# Side-chain swaps in a minibinder against ADP-ribose pyrophosphatase

The target was ADP-ribose pyrophosphatase from *Bacillus*.

Target sequence: MVINHEKKILLVEGNLRGWEFPGGYVQRGESIQAAAIREVKEESGIDIHITKFLGVEQNIEKSTVVIILKGKLVGGKLTISDENQDVGFFSFDHALNKINRKNFKARLLRCVDKKVIPFFIES

Starting binder sequence: SLAEELKQARRKKQRQIFRKFKAKMQELDAQGDEEEMFKAADVFVKDLSKFGLVFGLGSDDDDDDDDPGADEKAKAKKRKKKQ

Structure prediction before any mutation:
């Protein structure tokens, strides 16, 4: 979850998934912090540093693991990439309304809840 | 079958690794040691890579129950959530 100095949340709009957090794969030999910084830059033009571990979501049946980190804007210019339709910073309420997928909404809700961070989701 | 037994043993090992990681991260969080949490998460990713798990950042998870469109991005690769 990337935030700016107004506490607005960075979202990217995908063709098929709609609005979502910026993300990507961890490359071989790449730290989770380096991967997050690279993917946010590629998808939004925004430079960040990673400040906090927020949680992990594991789907055993699908053999997938999603690691969720907190990043703060430190530079760059918001830019639409070739791979997405739109990008922006949104208030919490606007971000929650823009996200269509139930699991992505739940992830956003957990990311702002200090009582549940760090979260560990098994499904 | 043998294939089913190996799959179940693999899932059991994956759950064990996940729970050990959870306990370690909760301990480090209580100590306020954020840098050690990042290091522990990097080790966790490396350990689970041995089981052929897909690691993603952000929204590219493979949760088919909620959205039919998720499969295209998630089945190719899984990602860690950036935040």
């Amino acid at each position: 979850m990337v935030i700016n100095h107004e506490k607005k949340i960075l979202l990217v709009e995908g063709n098929l998934r709609g609005w979502e957090f910026p993300g990507g794969y961890v490359q071989r030999g790449e730290s989770i912090q380096a991967a997050a910084i690279r993917e946010v830059k590629e998808e939004s033009g925004i430079d960040i540093h990673i400040t906090k571990f927020l949680g992990v979501e594991q789907n055993i049946e699908k053999s997938t693991v999603v690691i969720i980190l907190k990043g703060k804007l430190v530079g760059g210019k918001l830019t639409i990439s070739d791979e997405n339709q739109d990008v922006g910073f949104f208030s919490f309420d606007h971000a929650l309304n823009k996200i269509n997928r139930k699991n992505f909404k739940a992830r956003l809700l957990r990311c702002v809840d200090k009582k549940v961070i760090p979260f560990f989701i098994e499904s | 079958s043998l294939a089913e037994e190996l799959k179940q043993a693999r899932r059991k090992k994956q759950r064990q690794i996940f729970r050990k990681f959870k306990a370690k991260m909760q301990e480090l969080d209580a100590q306020g040691d954020e840098e050690e949490m990042f290091k522990a998460a990097d080790v966790f990713v490396k350990d689970l890579s041995k089981f052929g798990l897909v690691f993603g950042l952000g929204s590219d998870d493979d949760d088919d129950d909620d959205d039919p469109g998720a499969d295209e991005k998630a089945k190719a690769k899984k990602r860690k959530k950036k935040q």

All structures here, and all gains, losses and ties in binding, were computed rather than measured.

## L53→M/S59→K/D71→H

The L53→M/S59→K/D71→H variant was predicted to keep the affinity of the template, the best design so far and at this point the starting binder. M53 lay against target S63, as leucine had. In a shifted pose, K59 gave up serine's hydrogen bond to target E20 and rested against target R17, while loop position 71 stayed off the target. The template was retained.

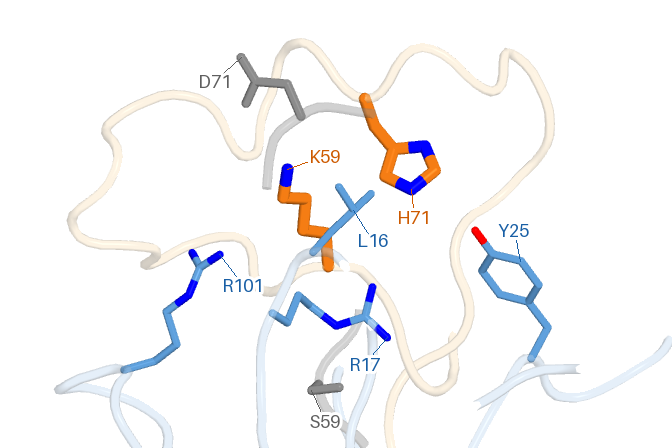
S59→K and D71→H near target L16, R17, Y25 and R101, with the old binder overlaid on the new pose, old side chains gray, new ones orange and target residues blue. Here and below, any dashes link polar atoms that lie close in one sampled model; only those that persist from model to model count as bonds in the text.

## G69→A/R79→L/K81→A

With G69→A/R79→L/K81→A, predicted binding appeared unaffected, and the template stood. Position 69 made no lasting contact either way. In helix 3, L79 removed a positive charge near target R17, and A81 lost lysine's contacts with target F21, I68 and R107, along with its backbone hydrogen bonds. Either relief of charge repulsion offset these losses or this end of the binder contributed little.

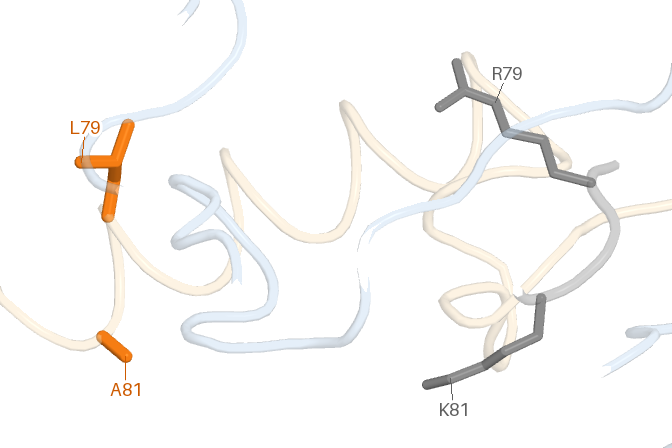
K81→A and R79→L, with the old binder overlaid on the new pose and no target residue near enough to draw.

## R15→V/S59→H/D66→H

R15→V/S59→H/D66→H had a neutral influence on modelled binding and was not kept. In helix 1, the shorter V15 only grazed target I60, which arginine had lain against. H59 traded serine's hydrogen bond with target E20 for one to the target G23 backbone, and also touched target P22. Position 66 remained free. Small gains and losses may have cancelled.

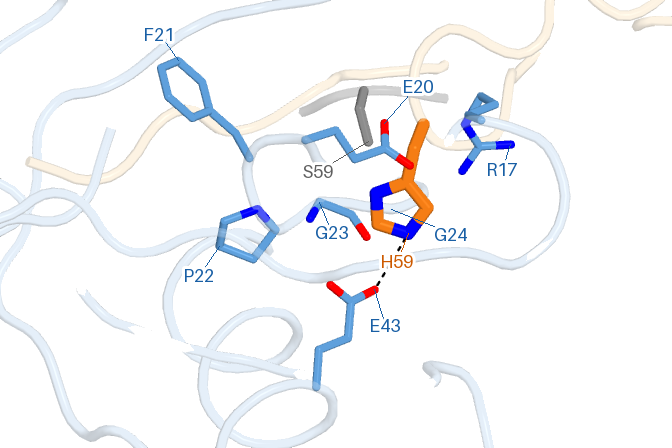
S59→H among target R17, E20, F21, P22, G23 and E43.

## L48→H/L57→N/R79→K

The L48→H/L57→N/R79→K variant was expected to match the template's affinity and did not replace it. L57, in the binder's strand, had nestled among target G23, V26, A35 and A36; the polar N57 left them to hydrogen-bond with target E20. H48 lost a marginal contact, and K79 reached target A35 as the binder repositioned. The contacts do not explain why leaving a hydrophobic patch carried no net cost.

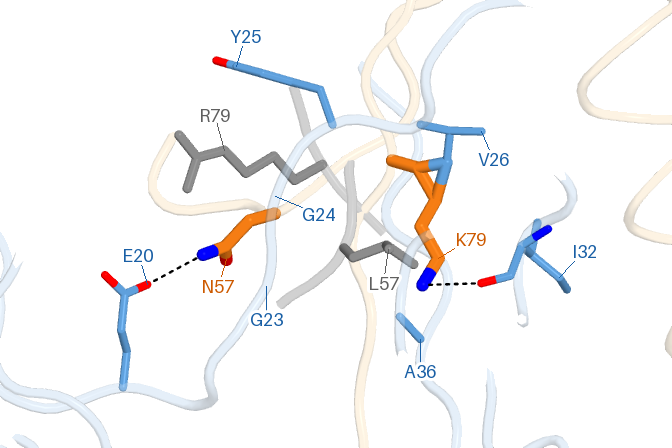
L57→N and R79→K with target E20, G23, Y25, V26, I32 and A36.

## A74→M/K82→T/Q83→F

In the presence of A74→M/K82→T/Q83→F, computed binding appeared unchanged, so the template remained. M74, like alanine, did not engage the target. T82 moved from target M1 and A36 to I68, and the terminal F83 exchanged a backbone bond with target L69 for one with M1, settling against V2, P22 and V40. The binder's tail seemed able to adopt different placements without benefit.

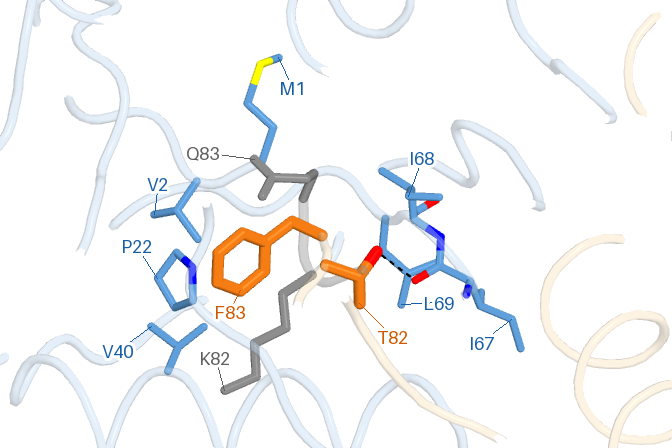
Q83→F and K82→T with target M1, V2, P22, V40, I68 and L69.

## A70→G/E72→M/K81→G

A70→G/E72→M/K81→G neither favored nor disfavored predicted binding, and was set aside. Positions 70 and 72 were away from the interface before and after. G81 shed all of lysine's contacts, including backbone bonds to the target strand at I67–L69. Together with the alanine result, this suggested that binder K81 was dispensable.

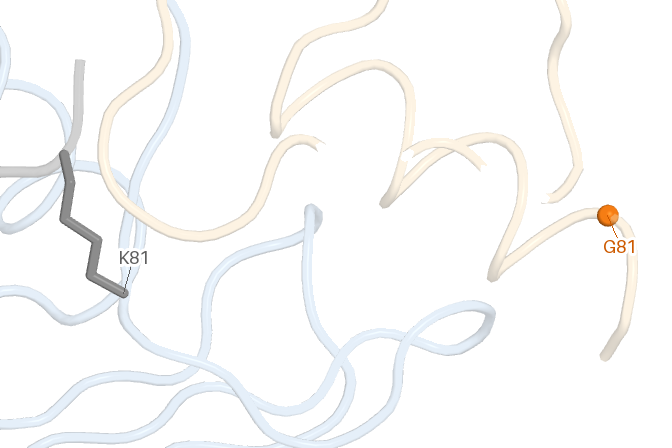
K81→G, with the old binder overlaid on the new pose and no target residue within drawing range.

## K22→N/L53→V/D62→Y

The K22→N/L53→V/D62→Y variant was predicted to lose affinity and was dropped. N22 still met target F120, but the branched V53 moved from target S63 to T64 and V65. Loop residue Y62 only brushed target K62, where aspartate had made firmer contact with a complementary charge. Binder S59 also lost its hydrogen bond to target E20, but neutral variants had lost that too. No single swap could be blamed.

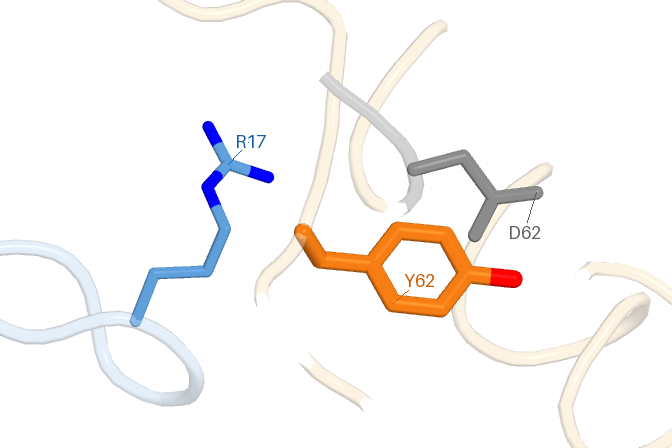
D62→Y near target R17, with the old binder overlaid on the new pose.

## F38→A/G69→H/Q83→R

With F38→A/G69→H/Q83→R, modelled binding appeared diminished, and the template stayed. In helix 2, F38 had sat among target Q33, I50, K52 and F53, and alanine reached none of them. H69 made no stable contact, and R83 kept only the backbone bond to target L69. Losing the aromatic ring was the likeliest cause, since positions 69 and 83 had tolerated other swaps.

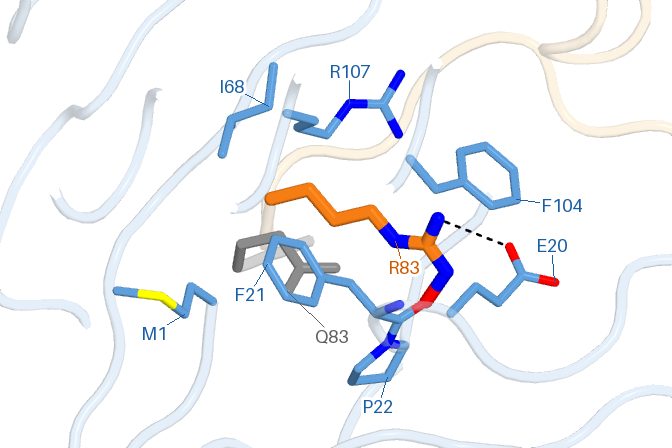
Q83→R with target M1, E20, F21, P22, I68 and R107, with the old binder overlaid on the new pose.

## E35→R/F38→N/A41→D

E35→R/F38→N/A41→D strongly disfavored predicted binding and was rejected. The variant could not be placed reliably on the target, so its contacts were unknown. In the template, E35 had skimmed target Q33, and A41 target I32 and F53. Replacing F38 with a polar residue and putting a charge at 41 plausibly spoiled the hydrophobic face of helix 2, since burying such groups sacrifices their bonds with water.

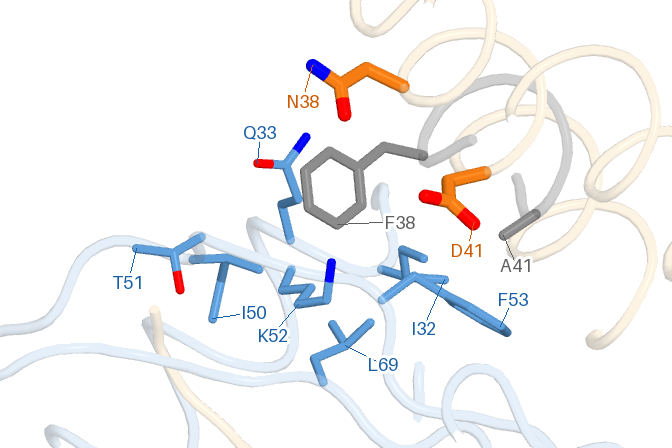
F38→N and A41→D, overlaid on the template's pose, with target I32, Q33, I50, K52, F53 and L69.

## D63→W/D67→Q/K81→W

The D63→W/D67→Q/K81→W variant was computed to hold the template's affinity and was not carried forward. W63 gave the acidic loop a new contact with target Y25 and T64, while position 67 stayed free. W81 lay across target F21, P22 and G23 but lacked lysine's backbone bonds. Large rings in these probably mobile segments brought no net gain.

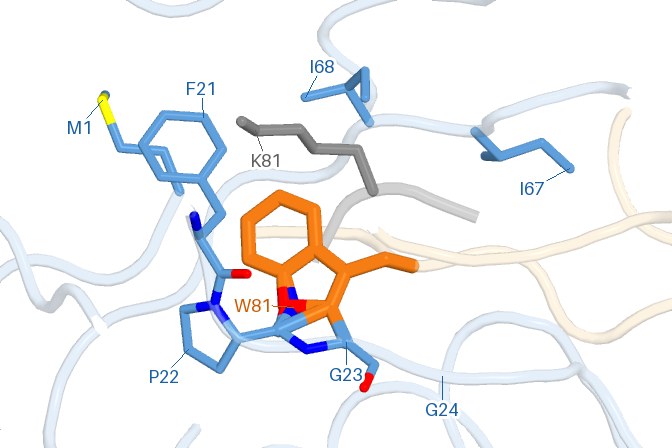
K81→W with target M1, F21, P22, G23, I67 and I68.

## Q14→I/L53→M/G56→M

In the presence of Q14→I/L53→M/G56→M, predicted binding appeared enhanced, and this variant became the template. In helix 1, I14 made a firm hydrophobic contact with target I60, which glutamine had only brushed. M53 reached target Q58 and V65 as well as S63. M56 preserved glycine's backbone hydrogen bonds to target V65 and I67 and added a side chain against G24, Y25 and T64.

The binder also resettled, its G58 extending the strand pairing at target I67 and its R10 hydrogen-bonding to target S63. L53→M had appeared earlier in a neutral variant, so I14 and M56 were the likelier contributors, although neither was tested alone.

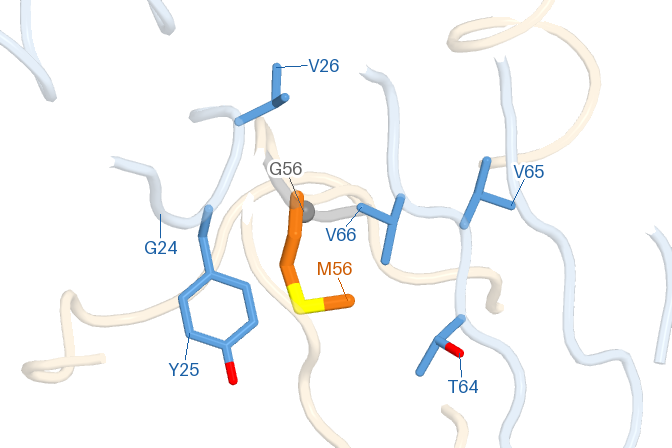
G56→M with target G24, Y25, V26, T64, V65 and V66.

## R10→M/D29→P/D65→W

R10→M/D29→P/D65→W heavily disfavored modelled binding and was discarded. M10 lost arginine's hydrogen bond to target S63, P29 lost aspartate's contact with target P118, and position 65 touched nothing consistently. Binder M53 and L57 also slipped off target V65 and L69, respectively. Proline lacks the backbone NH that a helix needs, so distortion of helix 1 may have compounded these losses.

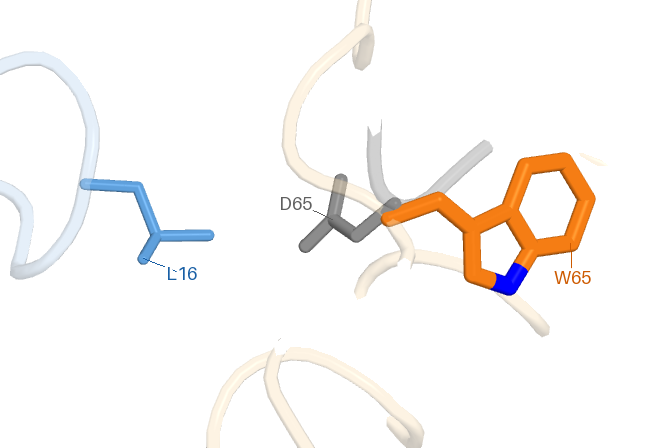
D65→W near target L16.

## L57→I/K80→L/Q83→L

The L57→I/K80→L/Q83→L variant was predicted to retain the template's affinity and was not adopted. I57 kept the backbone bond to target G24 and contacts with V26, A36 and I67, exchanging A35 and L69 for I32. One aliphatic side chain apparently served as well as the other. In this template, K80 was already off the target and Q83 nearly so, and neither leucine engaged it.

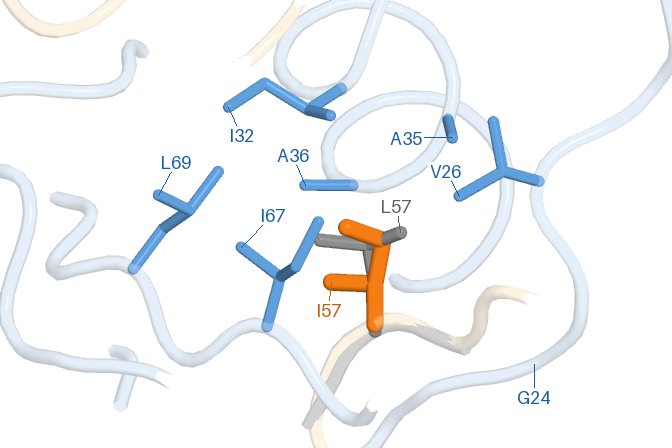
L57→I among target G24, V26, I32, A35, A36, I67 and L69.

## R11→V/M25→L/A41→M

With R11→V/M25→L/A41→M, computed binding appeared weakened, and the template was kept. V11 still touched target I60 but could not form arginine's salt bridge with E61. L25 retained methionine's contacts with target F53 and F120, and M41 reached beyond F53 to L69. As the binder shifted, its F21 left target F53 and its E34 lost bonds to target K52 and F53. The extra bulk at 41 may have displaced these neighbors.

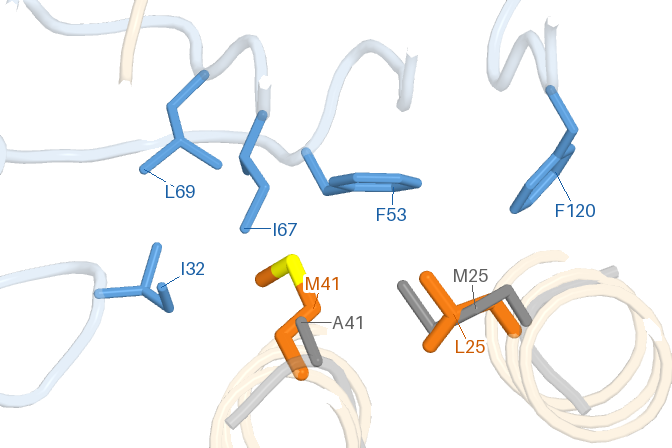
A41→M and M25→L with target I32, F53, I67, L69 and F120.

## F21→R/L48→V/K81→L

F21→R/L48→V/K81→L disfavored predicted binding and went no further. In helix 1, F21 had rested against target F53 and F120, whereas R21 held no contact, and nearby binder F18 lost target V56. Positions 48 and 81 were marginal before and after. The likeliest explanation was that a charged side chain could not replace a ring on this aromatic patch.

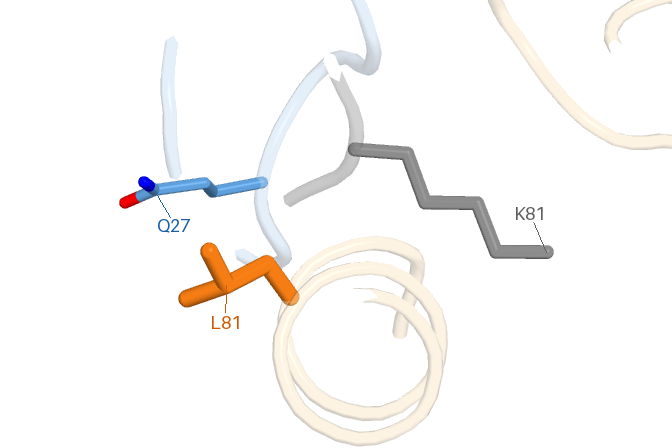
K81→L near target Q27, with the old binder overlaid on the new pose.

## F44→W/L57→I/S59→K

The F44→W/L57→I/S59→K variant was predicted to gain affinity and became the new template. In helix 2, the larger W44 sat firmly against target V56 and V65, which phenylalanine had only skimmed. I57 occupied much the same hydrophobic site as leucine, adding target I32 and losing L69. Where serine had touched only target G23, K59 also lay along E20 and P22 and formed a salt bridge with E43.

L57→I and S59→K had each appeared in a neutral variant, which pointed toward W44. However, K59 had not reached target E43 in the earlier pose, so it may also have helped here.

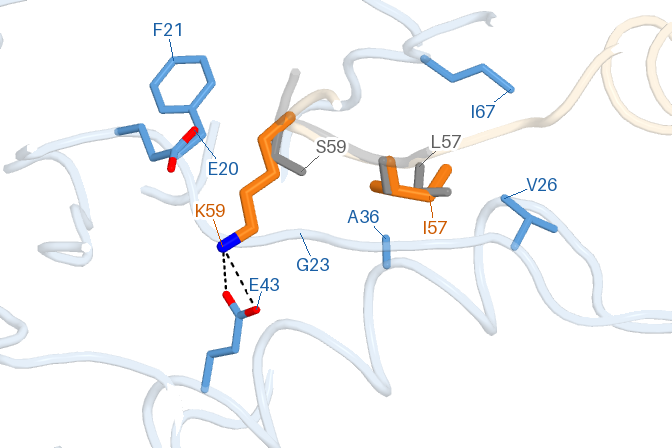
L57→I and S59→K with target E20, F21, G23, V26, A36, E43 and I67.

## R11→E/R15→K/D42→N

In the presence of R11→E/R15→K/D42→N, modelled binding appeared unaltered, and the template stood. E11 and K15 both stayed against target I60, although K15 lacked arginine's salt bridge with E122. In helix 2, N42 kept aspartate's hydrogen bond to the target I32 backbone and added one to Q33, perhaps compensating. A positive charge at binder position 11 did not seem essential.

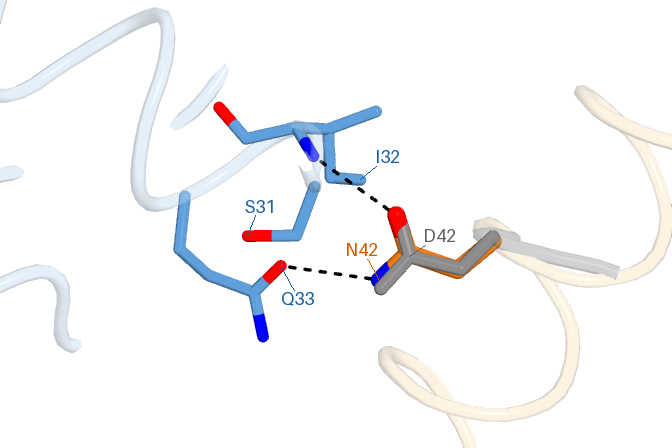
D42→N with target S31, I32 and Q33.

## F18→I/K22→A/K59→R

F18→I/K22→A/K59→R worked against predicted binding and was not kept. In helix 1, F18 had spanned target V56, Q58, F120 and E122, but I18 reached only Q58. A22 still touched target F120. R59 kept the salt bridge with target E43 and added one with E20, while bringing its charge near R17. Lost aromatic coverage at 18 was a plausible cause, though repulsion at 59 could have contributed.

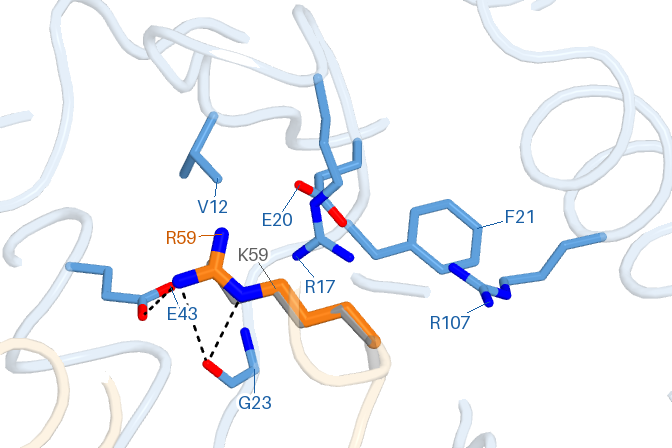
K59→R with target R17, E20, F21, G23, E43 and R107.

## K7→E/I14→A/F55→Y

The K7→E/I14→A/F55→Y variant was expected to lose much of the template's affinity and was rejected. E7 broke lysine's salt bridge with target E61, and A14 was too short to reach target I60. In the strand, Y55 kept its backbone bond and contact with target V26 but lost V65, perhaps because its hydroxyl suited the nonpolar site poorly. The binder shifted, and these simultaneous losses could not be separated.

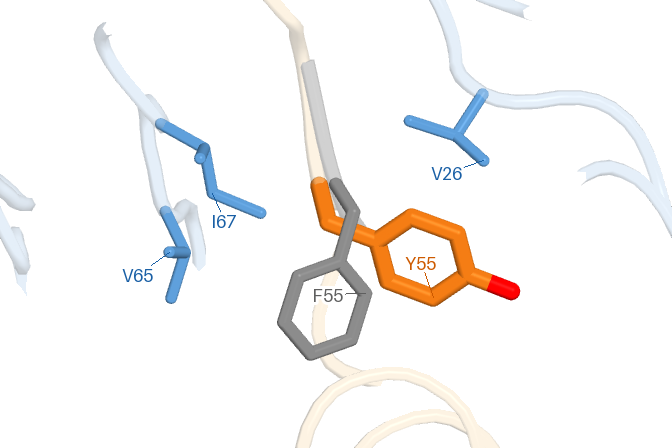
F55→Y with target V26, V65 and I67.

## The final design

The best design carried Q14→I/F44→W/L53→M/G56→M/L57→I/S59→K. It was predicted to bind far better than the starting binder, with a confidently modelled interface.

Final binder sequence: SLAEELKQARRKKIRQIFRKFKAKMQELDAQGDEEEMFKAADVWVKDLSKFGMVFMIGKDDDDDDDDPGADEKAKAKKRKKKQ

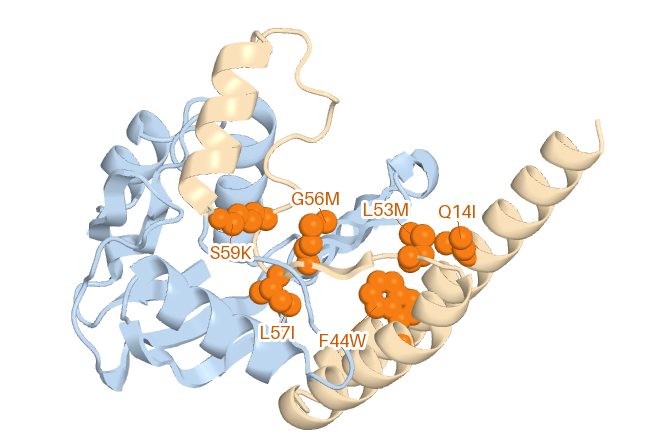
The whole final complex, with the target pale blue, the binder pale orange and side chains that differ from the start as orange spheres.

## What this target wants from a binder

The predictions favored a broad hydrophobic face over target F53, V56 and F120, with aromatic rings at binder positions 18, 21 and 38, tryptophan at 44 and a small residue at 41. They also favored a strand, around binder residues 54–58, whose backbone paired with target G24, V26, S63, V65 and I67. The best design furnished it with F55, M56 and an aliphatic residue at 57, and placed I14 against target I60.

Polar contacts lined the edges: binder K7 with target E61, R10 with S63, E34 with K52, and K59 with E43. Because swaps came in groups, these individual preferences remained inferences.

The predictions argued against shrinking the aromatic anchors, putting charge into the hydrophobic face, crowding position 41, introducing proline into helix 1, or stripping that helix of its contacts with target I60, E61 and S63. Variants that altered the acidic loop beyond position 61 or the C-terminal helix brought no predicted gain.